User: The target is D-alanyl-D-alanine carboxypeptidase.

Target sequence: MNKIDTLHPLIREEVRQLVDHVNTTILTSNVKMIVTQTLRTNAEQRVLFLKRPKVTNADAGQSIHNYGLAFDFCLSDGKKAIWETNKDFDADKQSDWMEVVALFKSNDYVWGGDFKSINDKPHFEKTFGNTWKTLMTKKRDINGYVIL

Starting minibinder: VFDEEAVMDILENFSDDYDFQGLREVTDENGDTYSALLLTDKDTGKPRLVQYNRDTGRYEVYYFDDNDELVEEDMTEEEYKEAYPNLPILV

This is the structural model for those sequences.
């Protein structure tokens, strides 16, 4: 199953189309954008929260991922995952990573690399004016997604 | 970086024992960096977190036991390969 299929219905097709556009048009080499995580269950969030040393302050229900409104990506050259974000930054060209960021930000996604506290450069989210606190109080559709 | 073959296999849910849920780099509060693989155990439906610590070279595996208590297993790469032969080598 493609991880995009578990995103919230409001962003699922938009993200699919933007990823396809990145991979067919924006990135001009063998490099492709890979969506590596989308919906994260409360149980999954709990294990991340309990791990020590700490990697997150977010317990179950306290991550935008728990609502399917966030996703993580990496780049891949068909051989390996690429997490370097500023390659070629000093060479007059915007890196492939930052080309992806520019496209998603222009479509109203919030980039985790702009977060003031924890730098989260693989992360994008679109919350429609919500925080995790407001999302946790909302009614759910038949598939368990918050109704916005 | 992850082995490419493993990344593609993970994204297609290749493992017989686990479903792939997520892949990313993470940094802990002490500044150590990890390659992190988030899984669901197909038999129990419970999460399993596999982390390769890039600063120590060791694997750390977290999961909930039958009492829903967190278990942590710290292992070498050789021990990881023996315990999880169908999972990717993380780097």
């Amino acid at each position: 199953m493609n991880k995009i299929d578990t995103l919230h219905p409001l962003i699922r097709e938009e993200v699919r189309q933007l990823v396809d556009h990145v991979n067919t048009t924006i990135l001009t080499s063998n490099v492709k954008m890979i969506v590596t995580q989308t919906l994260r269950t409360n149980a999954e969030q709990r294990v991340l929260f309990l791990k020590r040393p700490k990697v997150t302050n977010a317990d179950a229900g306290q991550s935008i991922h728990n609502y399917g409104l966030a996703f993580d990506f990496c780049l891949s050259d068909g051989k390996k995952a690429i997490w370097e974000t500023n390659k070629d930054f000093d060479a007059d060209k915007q890196s492939d990573w930052m080309e992806v960021v520019a496209l998603f930000k222009s479509n109203d996604y919030v980039w985790g690399g702009d977060f003031k506290s924890i730098n989260d450069k693989p992360h994008f989210e679109k919350t429609f004016g919500n925080t995790w606190k407001t999302l946790m109080t909302k009614k759910r559709d038949i598939n368990g997604y918050v109704i916005l | 970086v992850f082995d490419e073959e493993a990344v593609m296999d993970i994204l297609e849910n290749f493992s017989d024992d686990y479903d792939f849920q997520g892949l990313r780099e993470v940094t802990d509060e002490n500044g150590d960096t990890y390659s992190a693989l988030l899984l669901t155990d197909k038999d129990t439906g419970k999460p399993r977190l596999v982390q390769y610590n890039r600063d120590t070279g060791r694997y750390e595996v977290y999961y909930f036991d039958d009492n829903d208590e967190l278990v942590e297993e710290d292992m070498t790469e050789e021990e990881y390969k023996e315990a999880y032969p169908n999972l990717p080598i993380l780097v």

Advisor: However plausible they seem, all structures and binding effects here are computed predictions, not measurements.

User: The binder's L49 rests against the target's V47 and L48. Weaker or stronger: the binder with L49H?

Advisor: Weaker, by prediction, so the starting sequence remains the working design. H49 still meets both residues and adds target E44, but some contacts elsewhere go. A polar ring probably suits this greasy helical patch less well than leucine.

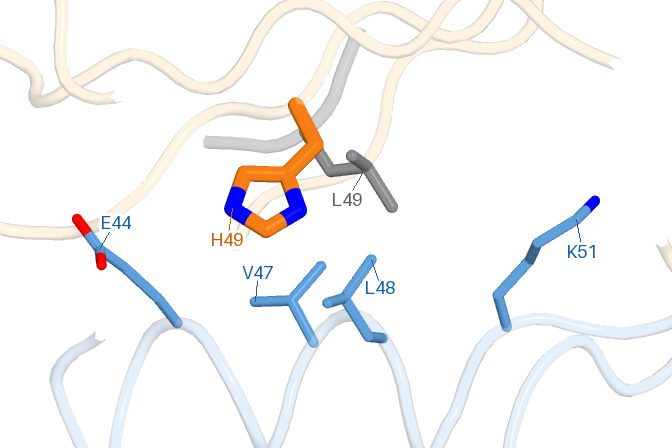
L49H, with the old side chain gray, the new one orange, and target E44, V47, L48 and K51 blue. Each close-up shows one of several predicted models, with close polar atoms joined by dashes; the text counts only contacts that most of the models share.

User: Binder E29, in a loop, touches target P53 and K54 and hydrogen-bonds to K54's backbone through both its side chain and its backbone. If E29L were the only difference, would binding remain the same?

Advisor: No, it is predicted to fall sharply. L29 merely leans on K54, without the hydrogen bonds or the P53 contact. Glutamate likely pins these two loops together.

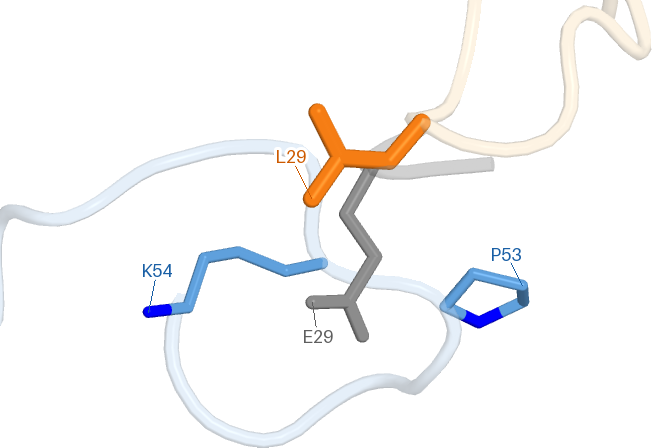
E29L beside target P53 and K54.

User: Binder Y62, on the fourth strand, lies against target K51 and hydrogen-bonds to it and to R52's backbone. Is the Y62V variant a stronger binder?

Advisor: No, it is modelled as equivalent, and Y62 stays. Valine trades those contacts for packing against target V47, which may offset the loss.

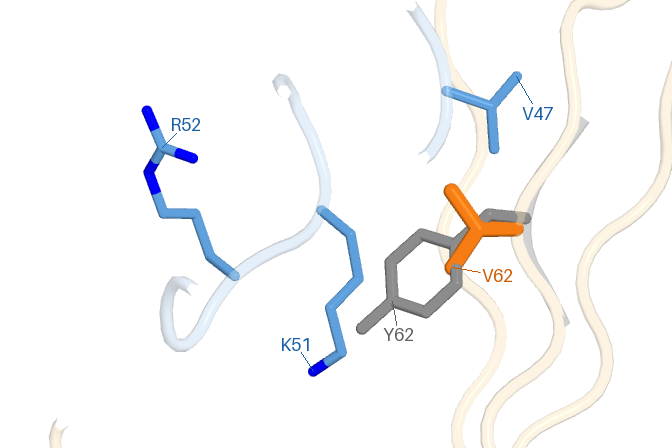
Y62V with target V47, K51 and R52.

User: On the first strand, binder L23 hydrogen-bonds through its backbone to target T36. Weaker or stronger with L23T?

Advisor: Much weaker in the prediction, with no reliable bound arrangement. Threonine could make the same backbone bonds, so those don't explain it. Leucine's nonpolar bulk may help seat the strand.

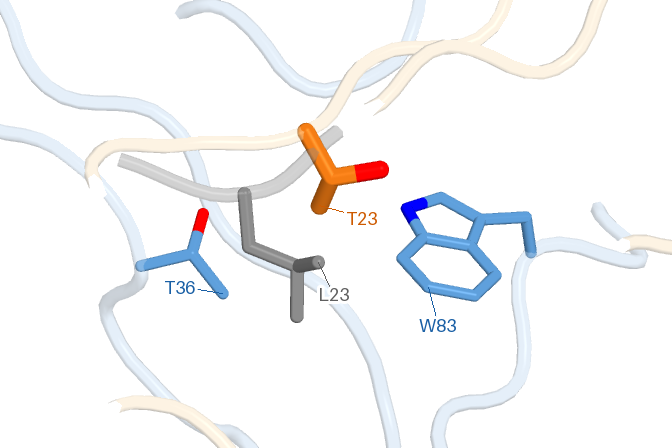
L23T near target T36 and W83.

User: Binder P47, on the third strand, nestles against target A43, E44 and V47. Would binding stay the same with P47E alone?

Advisor: No, predicted binding drops steeply, and the binder's placement becomes uncertain. A carboxylate may be unwelcome so close to the helix and its acidic E44.

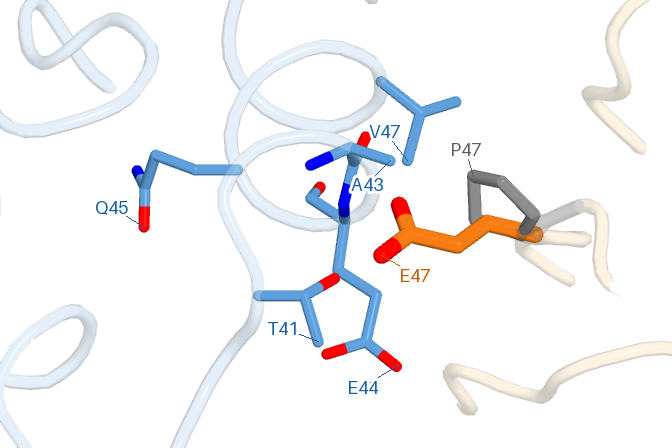
P47E laid onto the earlier design's pose, with target T41, A43, E44, Q45 and V47.

User: Does P47G, at that same helix contact, make a stronger binder?

Advisor: No, a far weaker one is predicted, again without a trustworthy pose. Glycine is uncharged, so repulsion cannot account for both results. Proline's compact ring and rigid backbone probably matter in themselves.

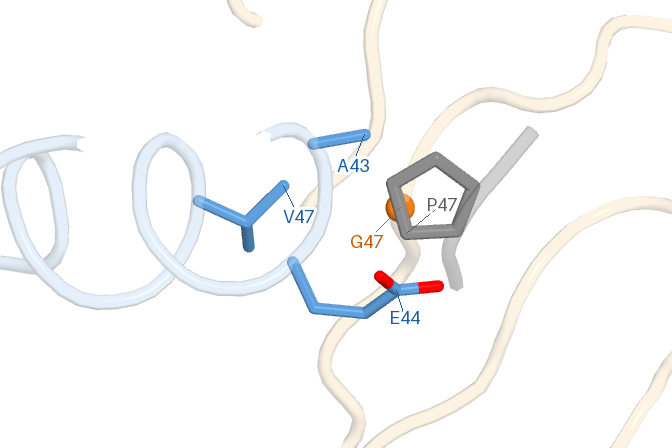
P47G facing target A43, E44 and V47.

User: Binder Q21, on the first strand, hydrogen-bonds to target K3 and touches E44. Is Q21M weaker or stronger?

Advisor: Far weaker, as computed, and no dependable complex emerges. Methionine offers similar reach without the amide, which suggests that this site needs a hydrogen-bonding tip.

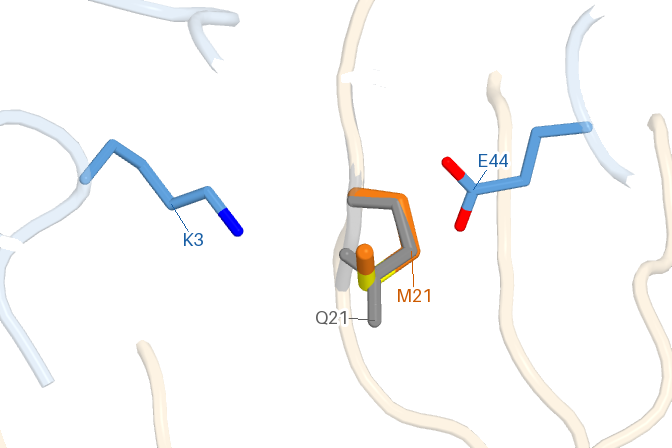
Q21M laid onto the earlier design's pose, with target K3 and E44.

User: In the binder's N-terminal loop, E4 touches target G78 and K79 and pairs backbone to backbone with K79. Would E4A leave binding unchanged?

Advisor: No, predicted binding increases, and E4A enters the working design. A4 sits elsewhere, only grazing target I34, T36, C74 and A81. Such light contact hardly explains the gain, but removing the glutamate may let the loop settle more favorably.

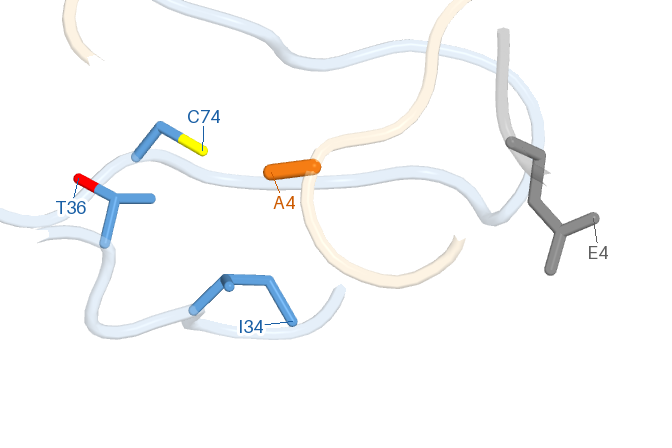
E4A near target I34, T36 and C74, with the old binder laid onto the new pose.

User: Back at binder Q21, which meets target K3 and E44, is Q21R stronger than the new working design?

Advisor: No, it is predicted to be equivalent and is not kept. R21 gives up the K3 bond but forms a salt bridge with target E44 and a hydrogen bond to L39's backbone. Unlike methionine, arginine seems able to substitute polar links of its own.

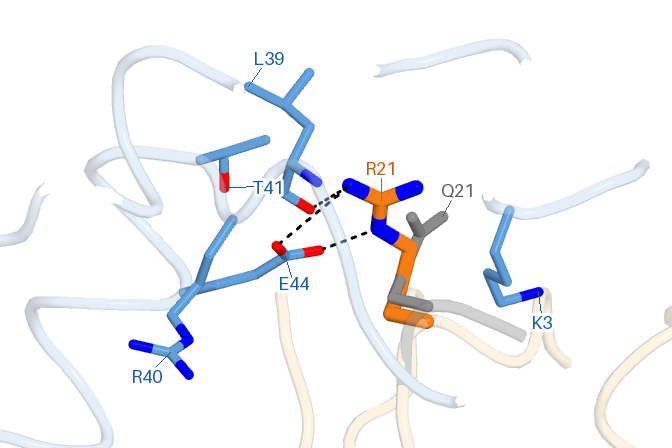
Q21R among target K3, L39, R40, T41 and E44.

User: Binder E29 still holds target P53 and K54. Weaker or stronger: E29L, now with E4A present?

Advisor: Much weaker again, by prediction. This time L29 keeps the backbone pairing with K54 and still touches it. That points toward the missing side-chain hydrogen bond as a cause, though the P53 contact is also gone.

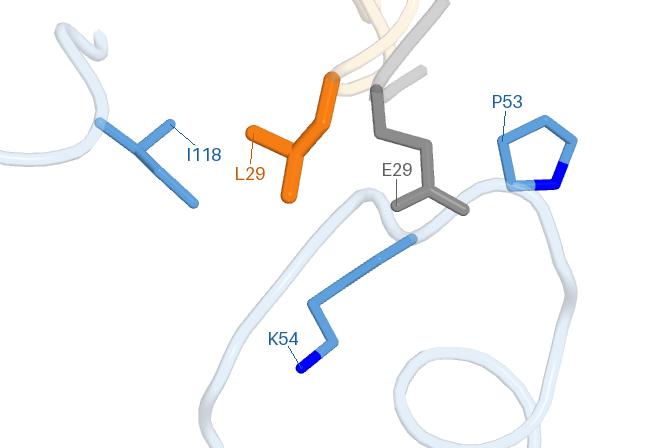
E29L with target P53, K54 and I118.

User: In the working design, E12 on the binder's first helix hydrogen-bonds to the backbone of target M1. Would binding be the same with E12I?

Advisor: No, it is expected to decrease. I12 finds no lasting partner, and links elsewhere disappear, including binder E29's side-chain bond to target K54. The glutamate may be a tether that steadies the wider interface.

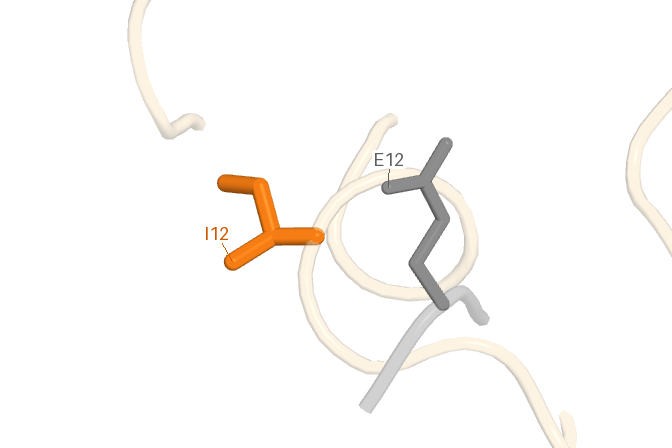
E12I, with the old binder laid onto the new pose and no target residue close enough to draw.

User: Binder A6, in the N-terminal loop, has no consistent contact with the target. Is the A6D variant stronger?

Advisor: Yes, it is predicted to be stronger, and the working design becomes E4A+A6D. D6 makes a backbone-to-backbone hydrogen bond with target K79, while binder Y34 gains a hydrogen bond to target K51. Aspartate may favor the loop shape needed for that pairing, and its charge could suit the nearby lysines, though no salt bridge appears.

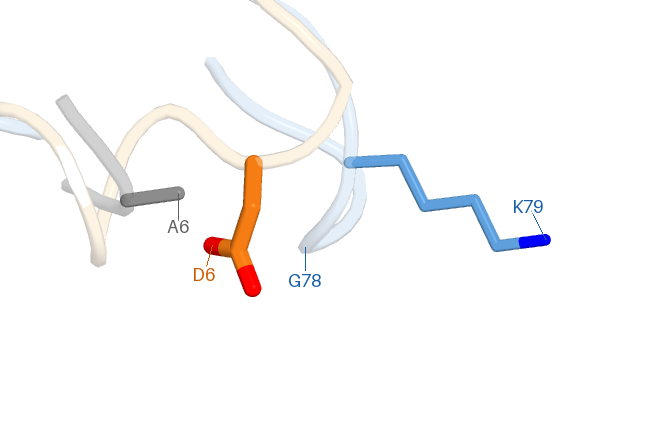
A6D beside target G78 and K79.

User: In the same loop, binder D3 only brushes target K79 and K80. Weaker or stronger with D3V?

Advisor: Neither, in the prediction, so D3 stays. V3 makes no persistent contact, and there was probably little to lose.

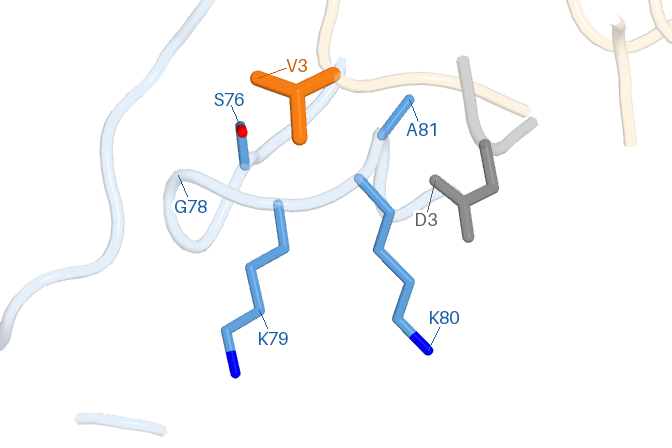
D3V near target S76, G78, K79, K80 and A81, with the old binder laid onto the new pose.

User: Binder L70, on the fifth strand, sits against target L50. If L70F were the only change, would binding remain the same?

Advisor: Yes, computed binding is about the same, and L70 is retained. F70 reaches target V47 and K51 as well as L50. Leucine apparently supplies enough nonpolar cover already.

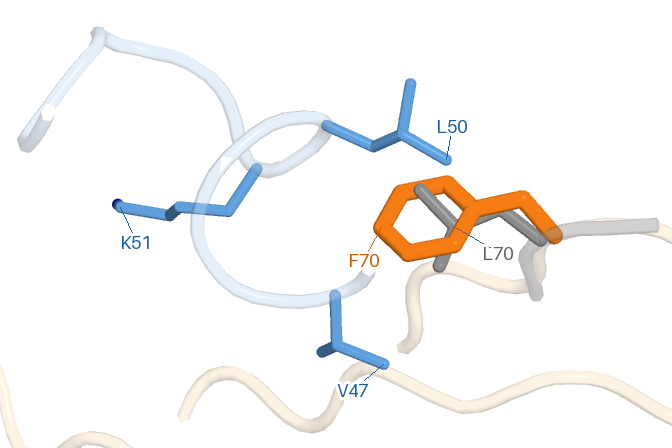
L70F against target V47, L50 and K51.

User: With E4A+A6D in place, binder Q21 still contacts target K3 and E44. Is Q21R stronger in this setting?

Advisor: No, it is again modelled as equivalent, so Q21 stays. R21 once more links to target E44 and L39's backbone, likely an even trade. Meanwhile, binder E29 loses its contact with target P53 and its backbone pairing with K54, but keeps its side-chain hydrogen bond.

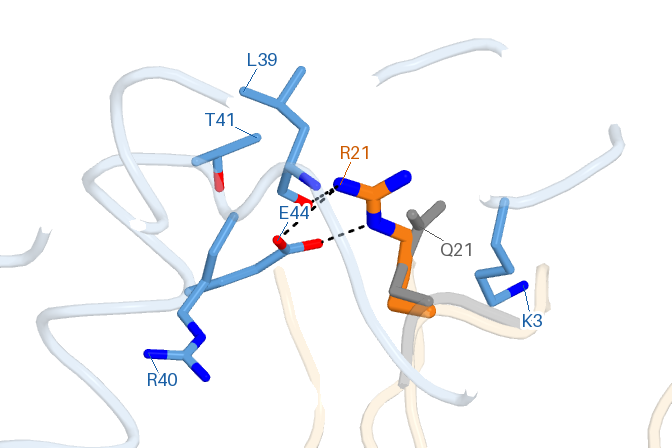
Q21R with target K3, L39, R40, T41 and E44.

User: E29R replaces that same glutamate, which in the working design touches target P53 and bonds to K54. Weaker or stronger?

Advisor: Weaker, according to the prediction. R29 just skims K54, and binder Y34 and E60 lose their polar links to target K51. Arginine cannot accept a hydrogen bond as glutamate does, and the lysine may repel it. The contacts don't explain why it costs less than leucine.

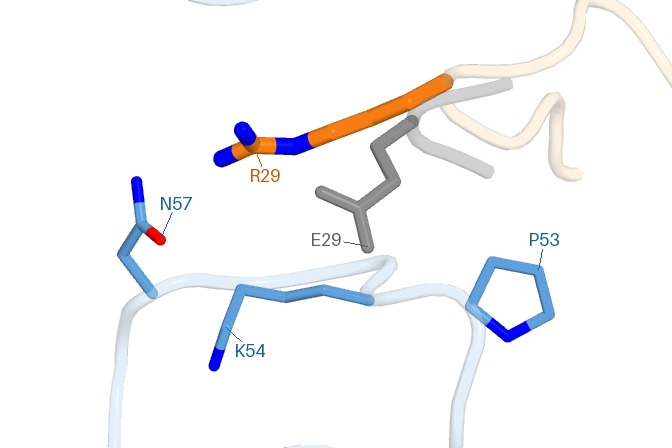
E29R near target P53, K54 and N57.

User: Binder A36, on the second strand, has no stable target contact. Would binding hold steady with A36Q?

Advisor: Yes, it is predicted to stay about level, and the mutation is not carried forward. Q36 reaches the edges of target L48 and V55, presumably too lightly to matter.

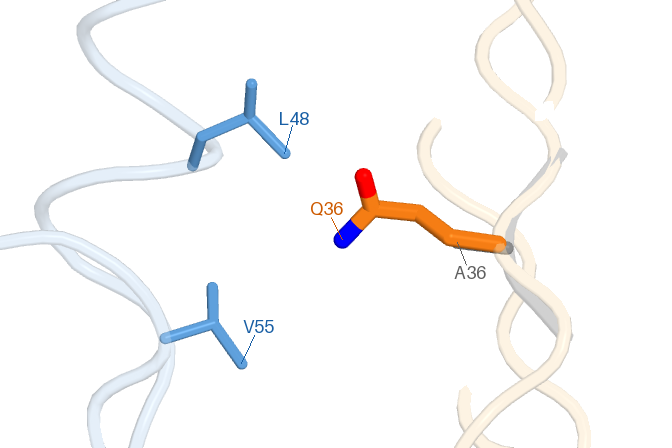
A36Q near target L48 and V55.

User: Binder P47 still fits against target A43, E44 and V47. Is the P47Y variant a stronger binder?

Advisor: No, it is predicted to be far weaker, with no convincing docked position. Tyrosine is probably too bulky here. Together with the glutamate and glycine rounds, this suggests a need for proline's particular shape.

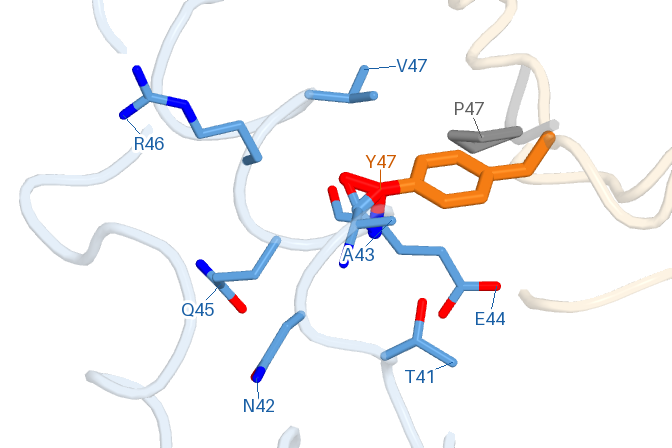
P47Y beside the target stretch from T41 to V47.

User: Binder E25, on the first strand, lies against target W83. Weaker or stronger with E25D?

Advisor: Neither, as modelled, so E25 stays. D25 preserves the charge and the W83 contact, so the extra length seems dispensable.

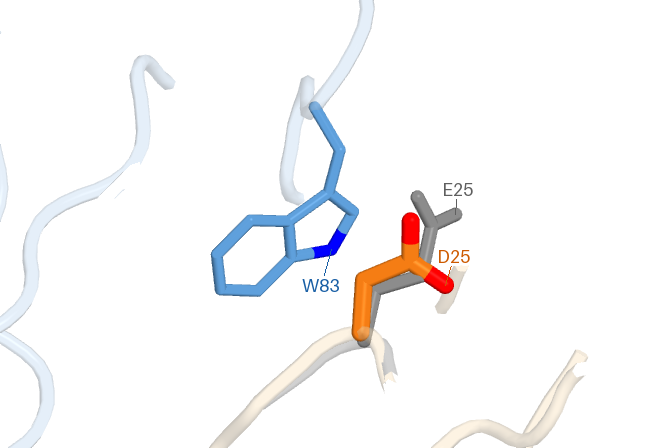
E25D next to target W83.

User: Which design comes out best overall?

Advisor: E4A+A6D, which is predicted to bind far better than the start and has a confidently modelled interface.

Final sequence: VFDAEDVMDILENFSDDYDFQGLREVTDENGDTYSALLLTDKDTGKPRLVQYNRDTGRYEVYYFDDNDELVEEDMTEEEYKEAYPNLPILV

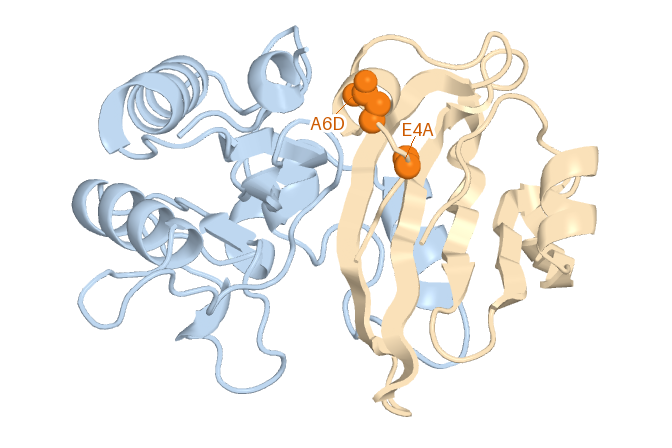
The final complex, with the target pale blue, the binder pale orange and the E4A+A6D side chains as orange spheres.

User: What does this target want from a binder?

Advisor: The predictions favor a snug, nonpolar fit against the target helix carrying A43, E44, V47 and L48, with proline at binder position 47 and leucine over histidine at 49. On the binder's first strand, they favor leucine over threonine at 23, beside target T36, and a long polar side chain at 21, either glutamine or arginine. They also favor glutamates at binder positions 29 and 12, whose side chains can hydrogen-bond to the backbone of target K54 and M1, respectively. Binder R24 forms salt bridges with target D72 and D120, and binder F64 covers target R46, V47 and L50, but neither position is tested by mutation.

The predicted gains come from the binder's N-terminal loop: a small alanine at 4, and an aspartate at 6 whose backbone pairs with target K79. Binder positions 3, 25, 36, 62 and 70 tolerate the substitutions tried without benefit, even where contact increases. The predictions argue against replacing binder P47, putting polar groups at 23 or 49, placing hydrophobic side chains at 12, 21 or 29, and reversing the charge at 29.